# A nanobody against translation initiation factor IF-3

Our target was translation initiation factor IF-3 from Lactobacillales, possibly just one domain of it: MFSRKNNEGVKTIAKKDLFINNEIRVREVRLIGLDGEQLGIKPLAQAQAIADDANVDLVLIQPQATPPVARIMDYGKFKFEYQKKQKNNVRSKALLPLKKSV

Our starting nanobody was this: EVQLVESGGGVVQPGGSLRLSCAASGFTISTNSLYWYRQAAGIERELIARILRDGRIRYVDSVKGRFTISRDNSENTMYLQMNSLRAEDTGLYYCAALLRDPSGKGKDLYWGQGTLVTVSS

Co-folded model of the target and the binder:
């Protein structure tokens, strides 16, 4: 269901880092807030400003969606926790959606 | 009523300097996150500099070392000092503030009308 080489193939999305902040090049996003709340479709400028104001990152979690889905979160913490789960759960499937290249 | 008014744009030669001002009314700049954006013709607005409500200042790489954001709380005015200007800095410059919606349901960006900066030989 995920990339052909789930285990460290070049394309497992979480292992390739998600696009964040100034790396995001879309015009608008469906924005998910810090607590998981749906904030609706926002222009990129507004989504980034909300993340900046909260001292967290804007993270593109579903780049293939229409519109792309972004979430405000502490990306460093997310990346650390995701990598930890991958090392510990070789038998288990990843719990987070895998990012797809566009 | 919330209002942001930019000024200080103009025509300048490459290597020159300009200082933009963003006069705010209807809210206090010292307790709100403020932003400078620019827009070249046919392109989406680009964030270039920000001063956040907690005091942090950040720039995009293309302006770092050349532009300086600041504010004067007694004049309720934000500034952008632009040095070593280049042709690619040409565009319409907007200030923006992230403020609570009057309905109380969240925050939204409030924009000025923009001030034009033209860098040409």
């Amino acid at each position: 269901m995920f990339s052909r080489k789930n285990n460290e193939g070049v394309k497992t999305i979480a292992k390739k880092d998600l696009f964040i902040n100034n790396e995001i090049r879309v015009r608008e996003v469906r924005l998910i807030g810090l607590d998981g709340e749906q904030l609706g479709i926002k222009p990129l400028a507004q989504a980034q400003a909300i993340a900046d104001d909260a001292n967290v990152d804007l993270v593109l979690i579903q780049p293939q969606a229409t519109p792309p889905v972004a979430r405000i979160m502490d990306y460093g913490k997310f990346k650390f926790e995701y990598q930890k789960k991958q090392k510990n759960n070789v038998r288990s499937k990843a719990l987070l959606p895998l990012k797809k290249s566009v | 009523e919330v209002q942001l008014v930019e000024s200080g744009g103009g025509v300048v030669q490459p290597g020159g300097s300009l200082r933009l001002s963003c006069a705010a009314s209807g809210f206090t700049i010292s307790t709100n996150s403020l932003y400078w954006y620019r827009q070249a013709a046919g392109i989406e607005r680009e964030l270039i500099a920000r001063i956040l409500r907690d005091g942090r200042i950040r720039y995009v790489d293309s302006v770092k070392g050349r532009f300086t954001i600041s504010r004067d709380n007694s004049e309720n005015t934000m500034y952008l000092q632009m040095n070593s200007l280049r042709a690619e800095d040409t565009g319409l410059y907007y200030c923006a503030a992230l403020l609570r919606d009057p309905s109380g349901k969240g925050k939204d960006l409030y924009w000025g009308q923009g001030t034009l900066v033209t860098v040409s030989s």

The site centred on a target helix, where Ala45 and Ala49 offered a small nonpolar patch beside the acidic Asp52 and Asp53. Loop residues, including Arg27 and Asn55, lay around it. I'll number residues sequentially along each chain, without an antibody numbering scheme.

Every structure and outcome here was computed, and none was confirmed by experiment. A script chose the mutations, each time altering the best design so far, which I'll call the current lead.

## The loops facing target Asp53

The first design changed Ser33 to Gly in the binder's CDR1, where the serine had hydrogen-bonded to target Asp53. Predicted binding improved, and this became the current lead. Gly33 made no steady contact, but binder Tyr35 switched its hydrogen bond from the backbone of target Ala49 to Asp52. Binder Lys107 gained packing against Asp53, while binder Arg56 lost its packing against Asn55. Removing the side chain may have let the neighbours settle around the acidic pair.

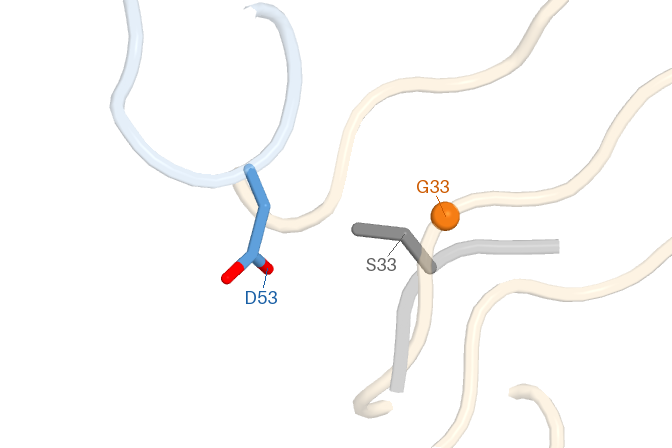
Ser33 to Gly beside target Asp53, with the old side chain in gray, the new residue in orange and the target in blue. The close-ups each come from a single predicted structure, whose polar contacts are dashed; the description keeps to bonds found in a majority of the models.

Next came Thr31 to Asp, Ser103 to Thr and Lys107 to Arg together. Only the lysine had held steady contacts: a salt bridge and packing with target Asp53, and a hydrogen bond from its own backbone to target Gln46. The combination was unfavorable for predicted binding. Arg107 kept both polar contacts but lost the packing, which may have mattered, although this design could not separate the three mutations.

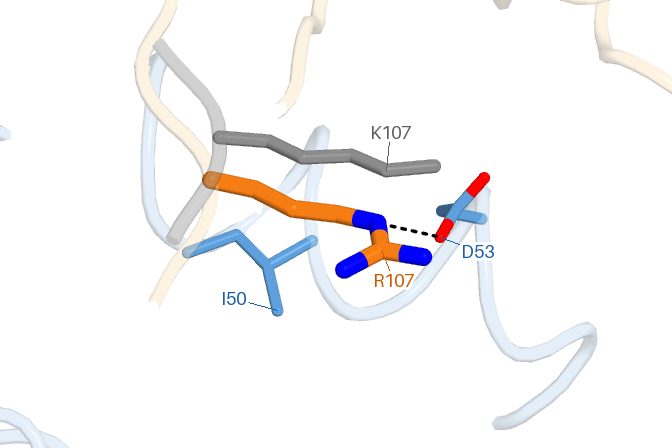
Lys107 to Arg near target Ile50 and Asp53.

## Around target Asp52 and Ala49

Now to CDR2, and Arg50 to Asn. The arginine had lain against target Asp52 and formed a salt bridge with it. Introduced into the current lead, the mutation produced a large loss in predicted binding. No reliable pose emerged, but a short, neutral amide presumably could not replace a long, charged side chain.

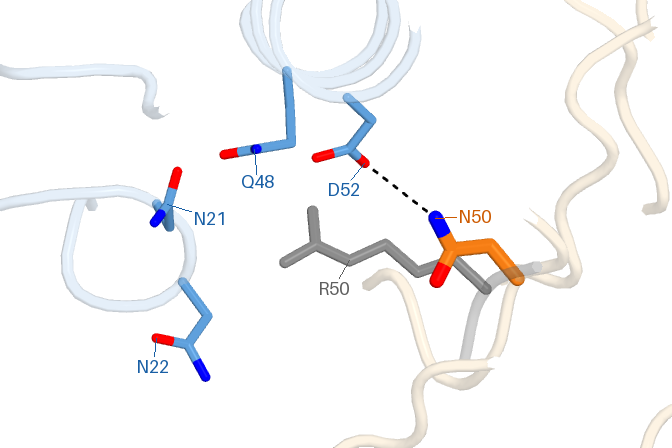
Arg50 to Asn among target Asn21, Asn22, Gln48 and Asp52.

Arg50 to Gln put a longer amide in place of the same salt bridge. Its computed consequence for complex formation was a large loss. The binder could not be placed with confidence, suggesting that a little more reach did not make up for the missing charge.

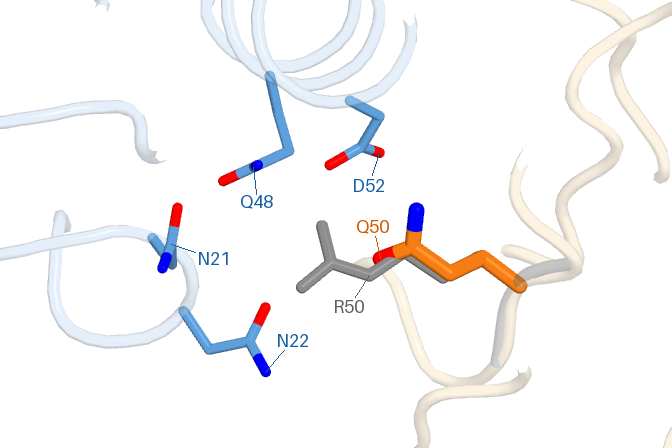
Arg50 to Gln, overlaid on the earlier pose, with target Asn21, Asn22, Gln48 and Asp52.

Another design changed the binder's Leu52 to Ser. This leucine had also rested against target Asp52. All told, the variant was predicted to bind more weakly. Serine only grazed the aspartate, and binder Tyr35 lost its hydrogen bond there, so leucine's bulk probably helped hold that polar contact in place.

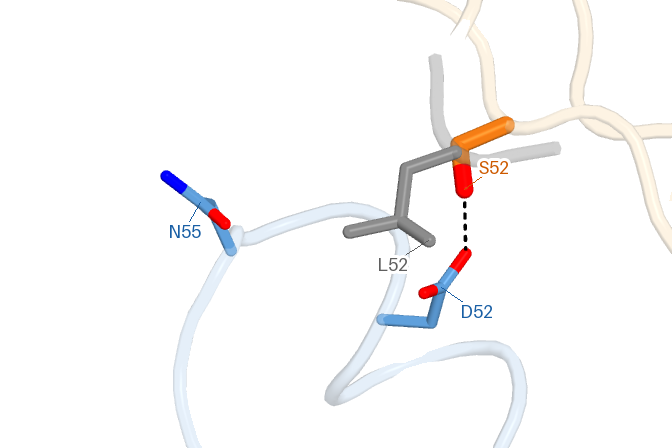
Binder Leu52 to Ser beside target Asp52 and Asn55.

In CDR3, Leu98 to Met replaced a side chain that had sat against target Ala49 and Asp53. Modelled binding was severely impaired, and there was no dependable pose to inspect. Both residues are hydrophobic, so shape or flexibility within this particular loop may have made the difference.

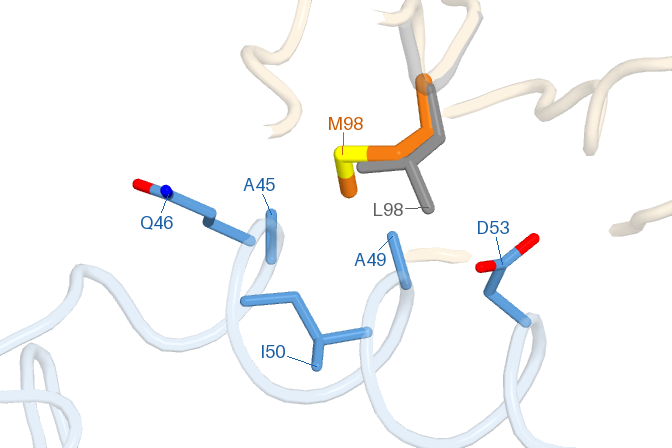
Leu98 to Met, overlaid on the earlier pose, with target Ala45, Gln46, Ala49, Ile50 and Asp53.

Back in CDR1 came Tyr35 to Lys. The tyrosine had covered target Ala49 and Asp52 and hydrogen-bonded to the latter. The mutation was computed to be highly unfavorable for binding, leaving the complex uncertain. Lysine can pair with an aspartate, but it probably could not reproduce a hydroxyl held in position by a rigid ring.

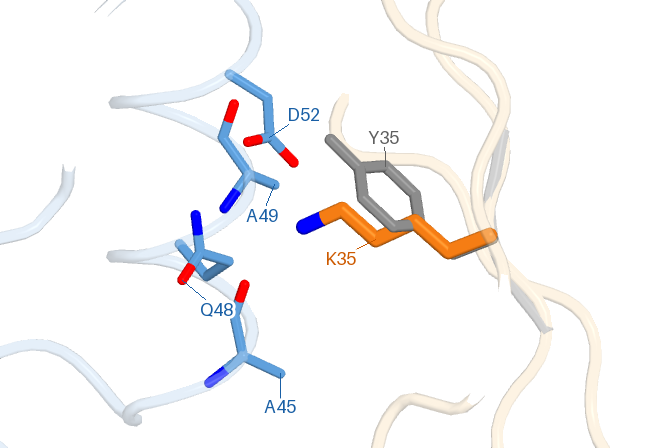
Tyr35 to Lys, overlaid on the earlier pose, with target Ala45, Gln48, Ala49 and Asp52.

Arg50 to Leu exchanged the salt-bridge partner of target Asp52 for a hydrocarbon. In the current lead, it produced a steep drop in expected binding. No convincing arrangement was found, plausibly because leucine offered the carboxylate neither a charge nor a hydrogen bond.

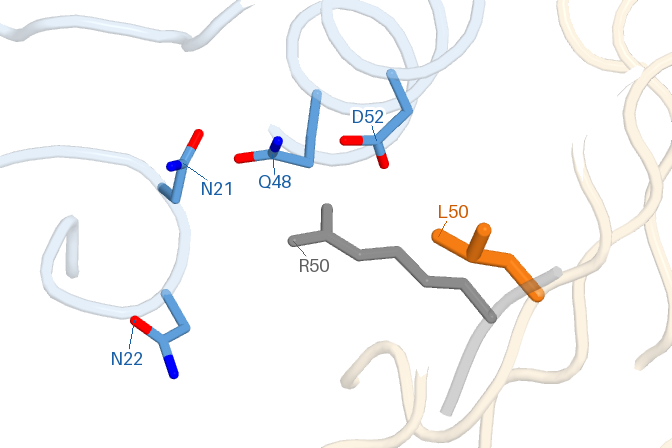
Arg50 to Leu among target Asn21, Asn22, Gln48 and Asp52.

## Across the acidic pair

Lys107 to Arg then appeared alone, at the position that touched target Gln46 and Asp53. The predicted consequence was a large loss of binding, with no trustworthy pose. Positive charge alone was apparently insufficient here. The contacts did not explain why the earlier triple mutant had suffered less.

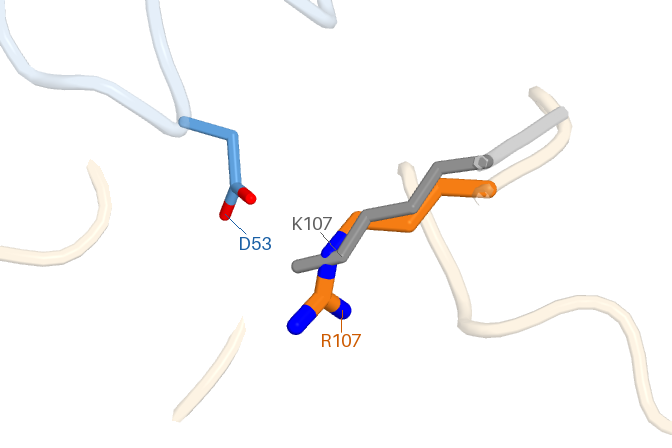
Lys107 to Arg beside target Asp53.

The next design combined Arg50 to Leu, Asp54 to Glu and Asp108 to Ala. Arg50 had paired with target Asp52, while the two binder aspartates had only brushed target Asn55 and Gln46, respectively. Overall, the variant was expected to bind far more weakly, and its placement was unresolved. Losing Arg50 could have been enough, given the result for leucine alone.

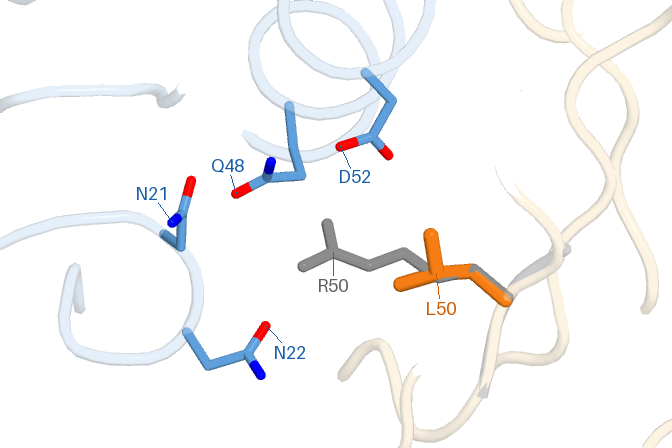
Arg50 to Leu from the triple mutant, overlaid on the earlier pose, with target Asn21, Asn22, Gln48 and Asp52.

Three CDR3 mutations followed: Leu98 to Met, Arg100 to Tyr and Lys107 to Arg. Leu98 had touched target Ala49 and Asp53, Lys107 had engaged Gln46 and Asp53, and Arg100 had lacked a steady partner. Predicted binding was impaired.

The pose shifted. Met98 lay against target Ala49, Ile50 and Asp53, Tyr100 packed against and hydrogen-bonded to Asp53, and Arg107 moved to target Leu39. New salt bridges joined binder Lys105 to target Asp35 and binder Asp108 to target Lys42. However, binder Tyr35 let go of Asp52, and binder Arg53 lost a hydrogen bond to the backbone of target Asp53. The new contacts seemingly did not repay those lost at the acidic pair.

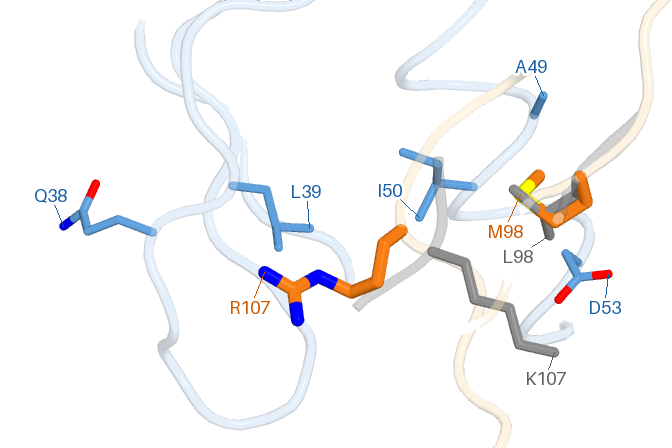
Lys107 to Arg and Leu98 to Met, with the old binder overlaid on the new pose, near target Gln38, Leu39, Ala49, Ile50 and Asp53.

Tyr35 to Phe kept the ring that had covered target Ala49 and Asp52 and removed its hydroxyl. This was strongly unfavorable for modelled binding, and no clear pose remained. The likeliest reading is that the hydrogen bond to Asp52 mattered a great deal.

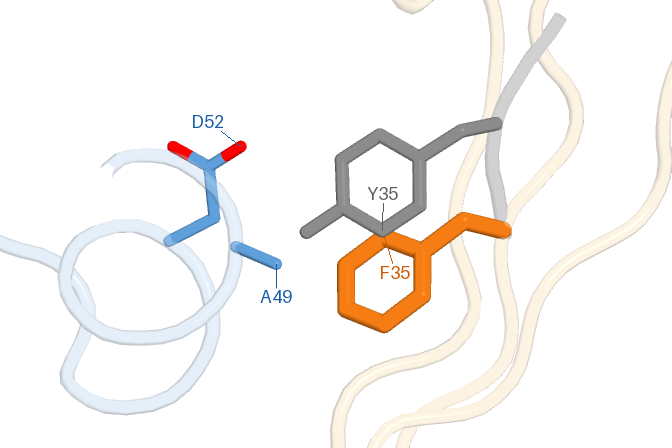
Tyr35 to Phe beside target Ala49 and Asp52.

Arg50 to Met put a long, flexible, uncharged chain where arginine had paired with target Asp52. Placed in the current lead, it caused a large predicted loss, again without a reliable pose. Neither amides nor hydrophobic side chains had stood in for arginine, which pointed to the salt bridge.

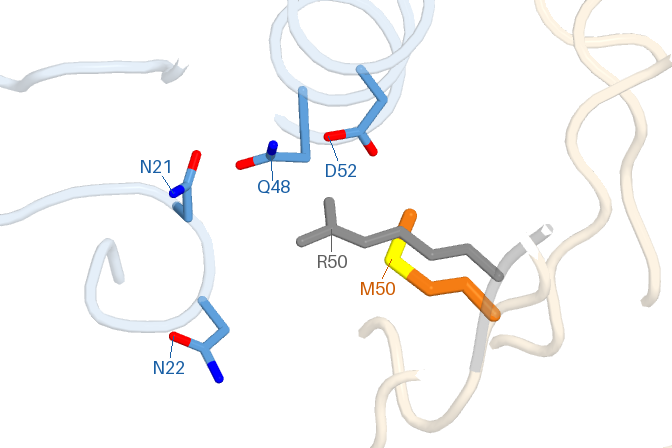
Arg50 to Met among target Asn21, Asn22, Gln48 and Asp52.

## Along the helix from Ala45 to the Asn55 loop

The current lead still differed from the start only by Gly33 when it received Asp108 to Ser. That CDR3 aspartate had made glancing contact with target Gln46. The computed consequence for complex formation was a gain, and Ser108 was carried forward. Serine touched Gln46 just as lightly, so the contacts did not explain the result. Removing a negative charge near an acidic site is one possibility.

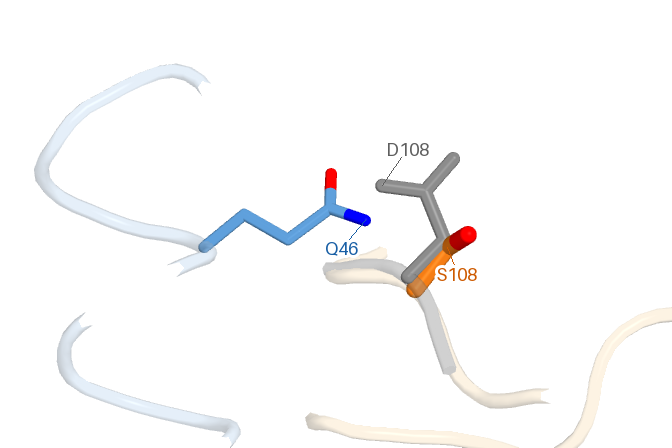
Asp108 to Ser beside target Gln46.

Leu98 to Phe brought a ring to the position facing target Ala49 and Asp53. All told, this variant was predicted to bind much more weakly, with no well-defined complex. Perhaps the surrounding loops, as they stood, could not accommodate the ring.

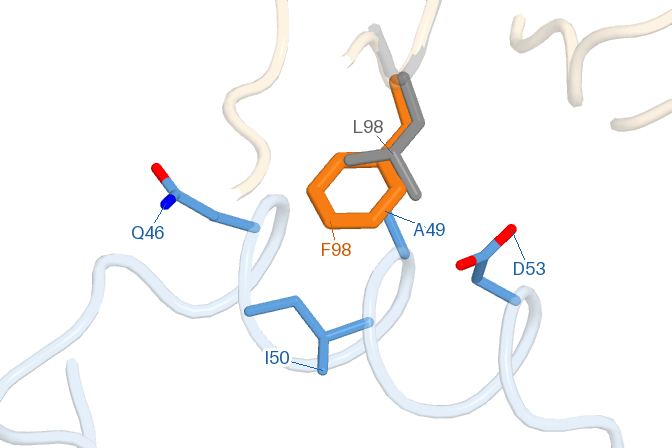
Leu98 to Phe, overlaid on the earlier pose, with target Gln46, Ala49, Ile50 and Asp53.

In CDR2, Arg56 to Tyr replaced a hydrogen-bond partner of target Asn55. Expected binding was sharply impaired. Tyrosine found no lasting contact, probably because its stiff ring could not present a donor where the flexible arginine had.

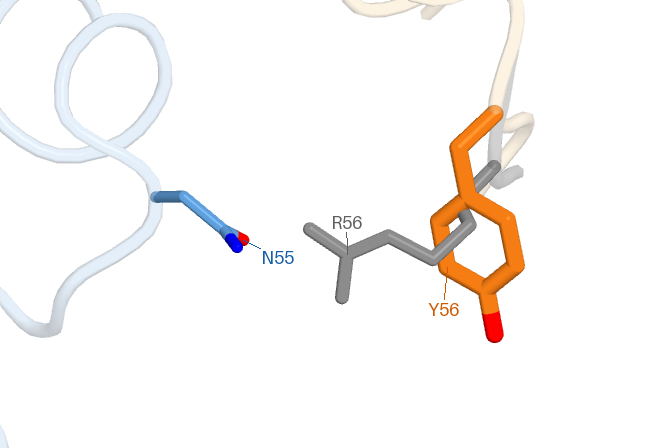
Arg56 to Tyr beside target Asn55.

Then came Gly33 to Ser, Leu98 to Phe and Pro102 to Gly together. Of the old residues, only Leu98 had steadily touched the target, at Ala49 and Asp53. The combination was favorable for predicted binding and became the current lead. Phe98 kept both contacts and also reached target Ile50, while Ser33 skimmed Asp52 and Gly102 had no steady partner. Binder Glu44 lost its salt bridge to target Arg27, and binder Leu109 its packing against Gln46.

Remember that Phe98 alone had fared very poorly. A more flexible CDR3, the restored serine, or both may have allowed the ring to fit, but no design separated their contributions.

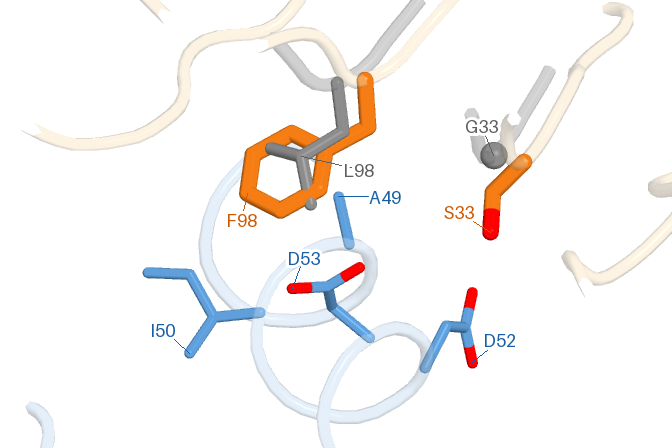
Leu98 to Phe and Gly33 to Ser with target Ala49, Ile50, Asp52 and Asp53.

Leu109 to Trp enlarged a CDR3 side chain that had rested on target Ala45 and Ala49. Introduced into the current lead, it produced a large loss in computed binding. No credible pose emerged, and I suspect the indole was too bulky for such a close approach to the helix.

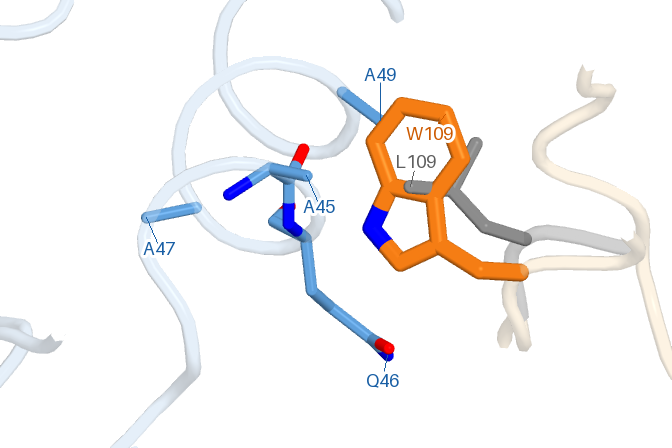
Leu109 to Trp, overlaid on the earlier pose, with target Ala45, Gln46, Ala47 and Ala49.

## The interface as a whole

The best design overall carried Leu98 to Phe, Pro102 to Gly and Asp108 to Ser, with position 33 back at its original serine: EVQLVESGGGVVQPGGSLRLSCAASGFTISTNSLYWYRQAAGIERELIARILRDGRIRYVDSVKGRFTISRDNSENTMYLQMNSLRAEDTGLYYCAAFLRDGSGKGKSLYWGQGTLVTVSS

It was predicted to bind far better than the starting nanobody, although confidence in its modelled interface was only moderate.

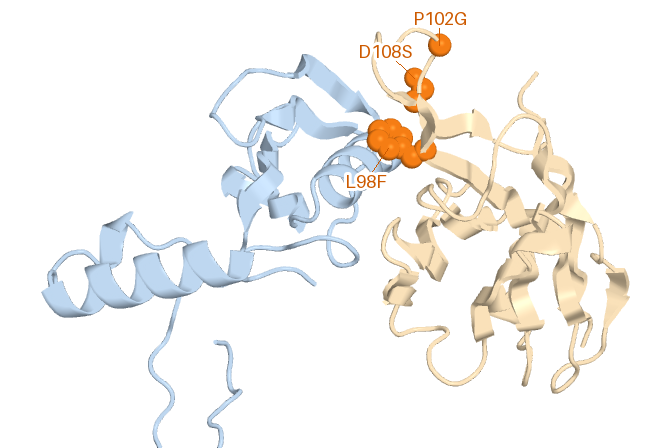
The whole final complex, with the target in pale blue, the binder in pale orange and the side chains that differ from the start as orange spheres.

So what did this target want from a binder? The predictions favored specific partners for its acidic pair. Target Asp52 was best served by the charge of Arg50, the hydroxyl-bearing ring of Tyr35 and the bulk of Leu52. Target Asp53 formed salt bridges with binder Arg53, which was never varied, and with Lys107. Nearby, arginine was preferred to tyrosine at binder position 56, facing target Asn55.

Over the target's Ala45, Ala49 and Ile50, the predictions favored well-fitted hydrophobic side chains: leucine at binder position 109, and either leucine at 98 or phenylalanine accompanied by Ser33 and Gly102. The framework's Tyr37 and Trp111 also covered Ala45 but went untested. At the edge, serine was preferred to aspartate at binder position 108.

The predictions argued against neutralizing Arg50, removing the hydroxyl of Tyr35, shrinking Leu52 or putting tryptophan at 109. They also disfavored seemingly conservative swaps such as Lys107 to Arg and Leu98 to Met, suggesting that each side chain needed a suitable shape as well as suitable chemistry.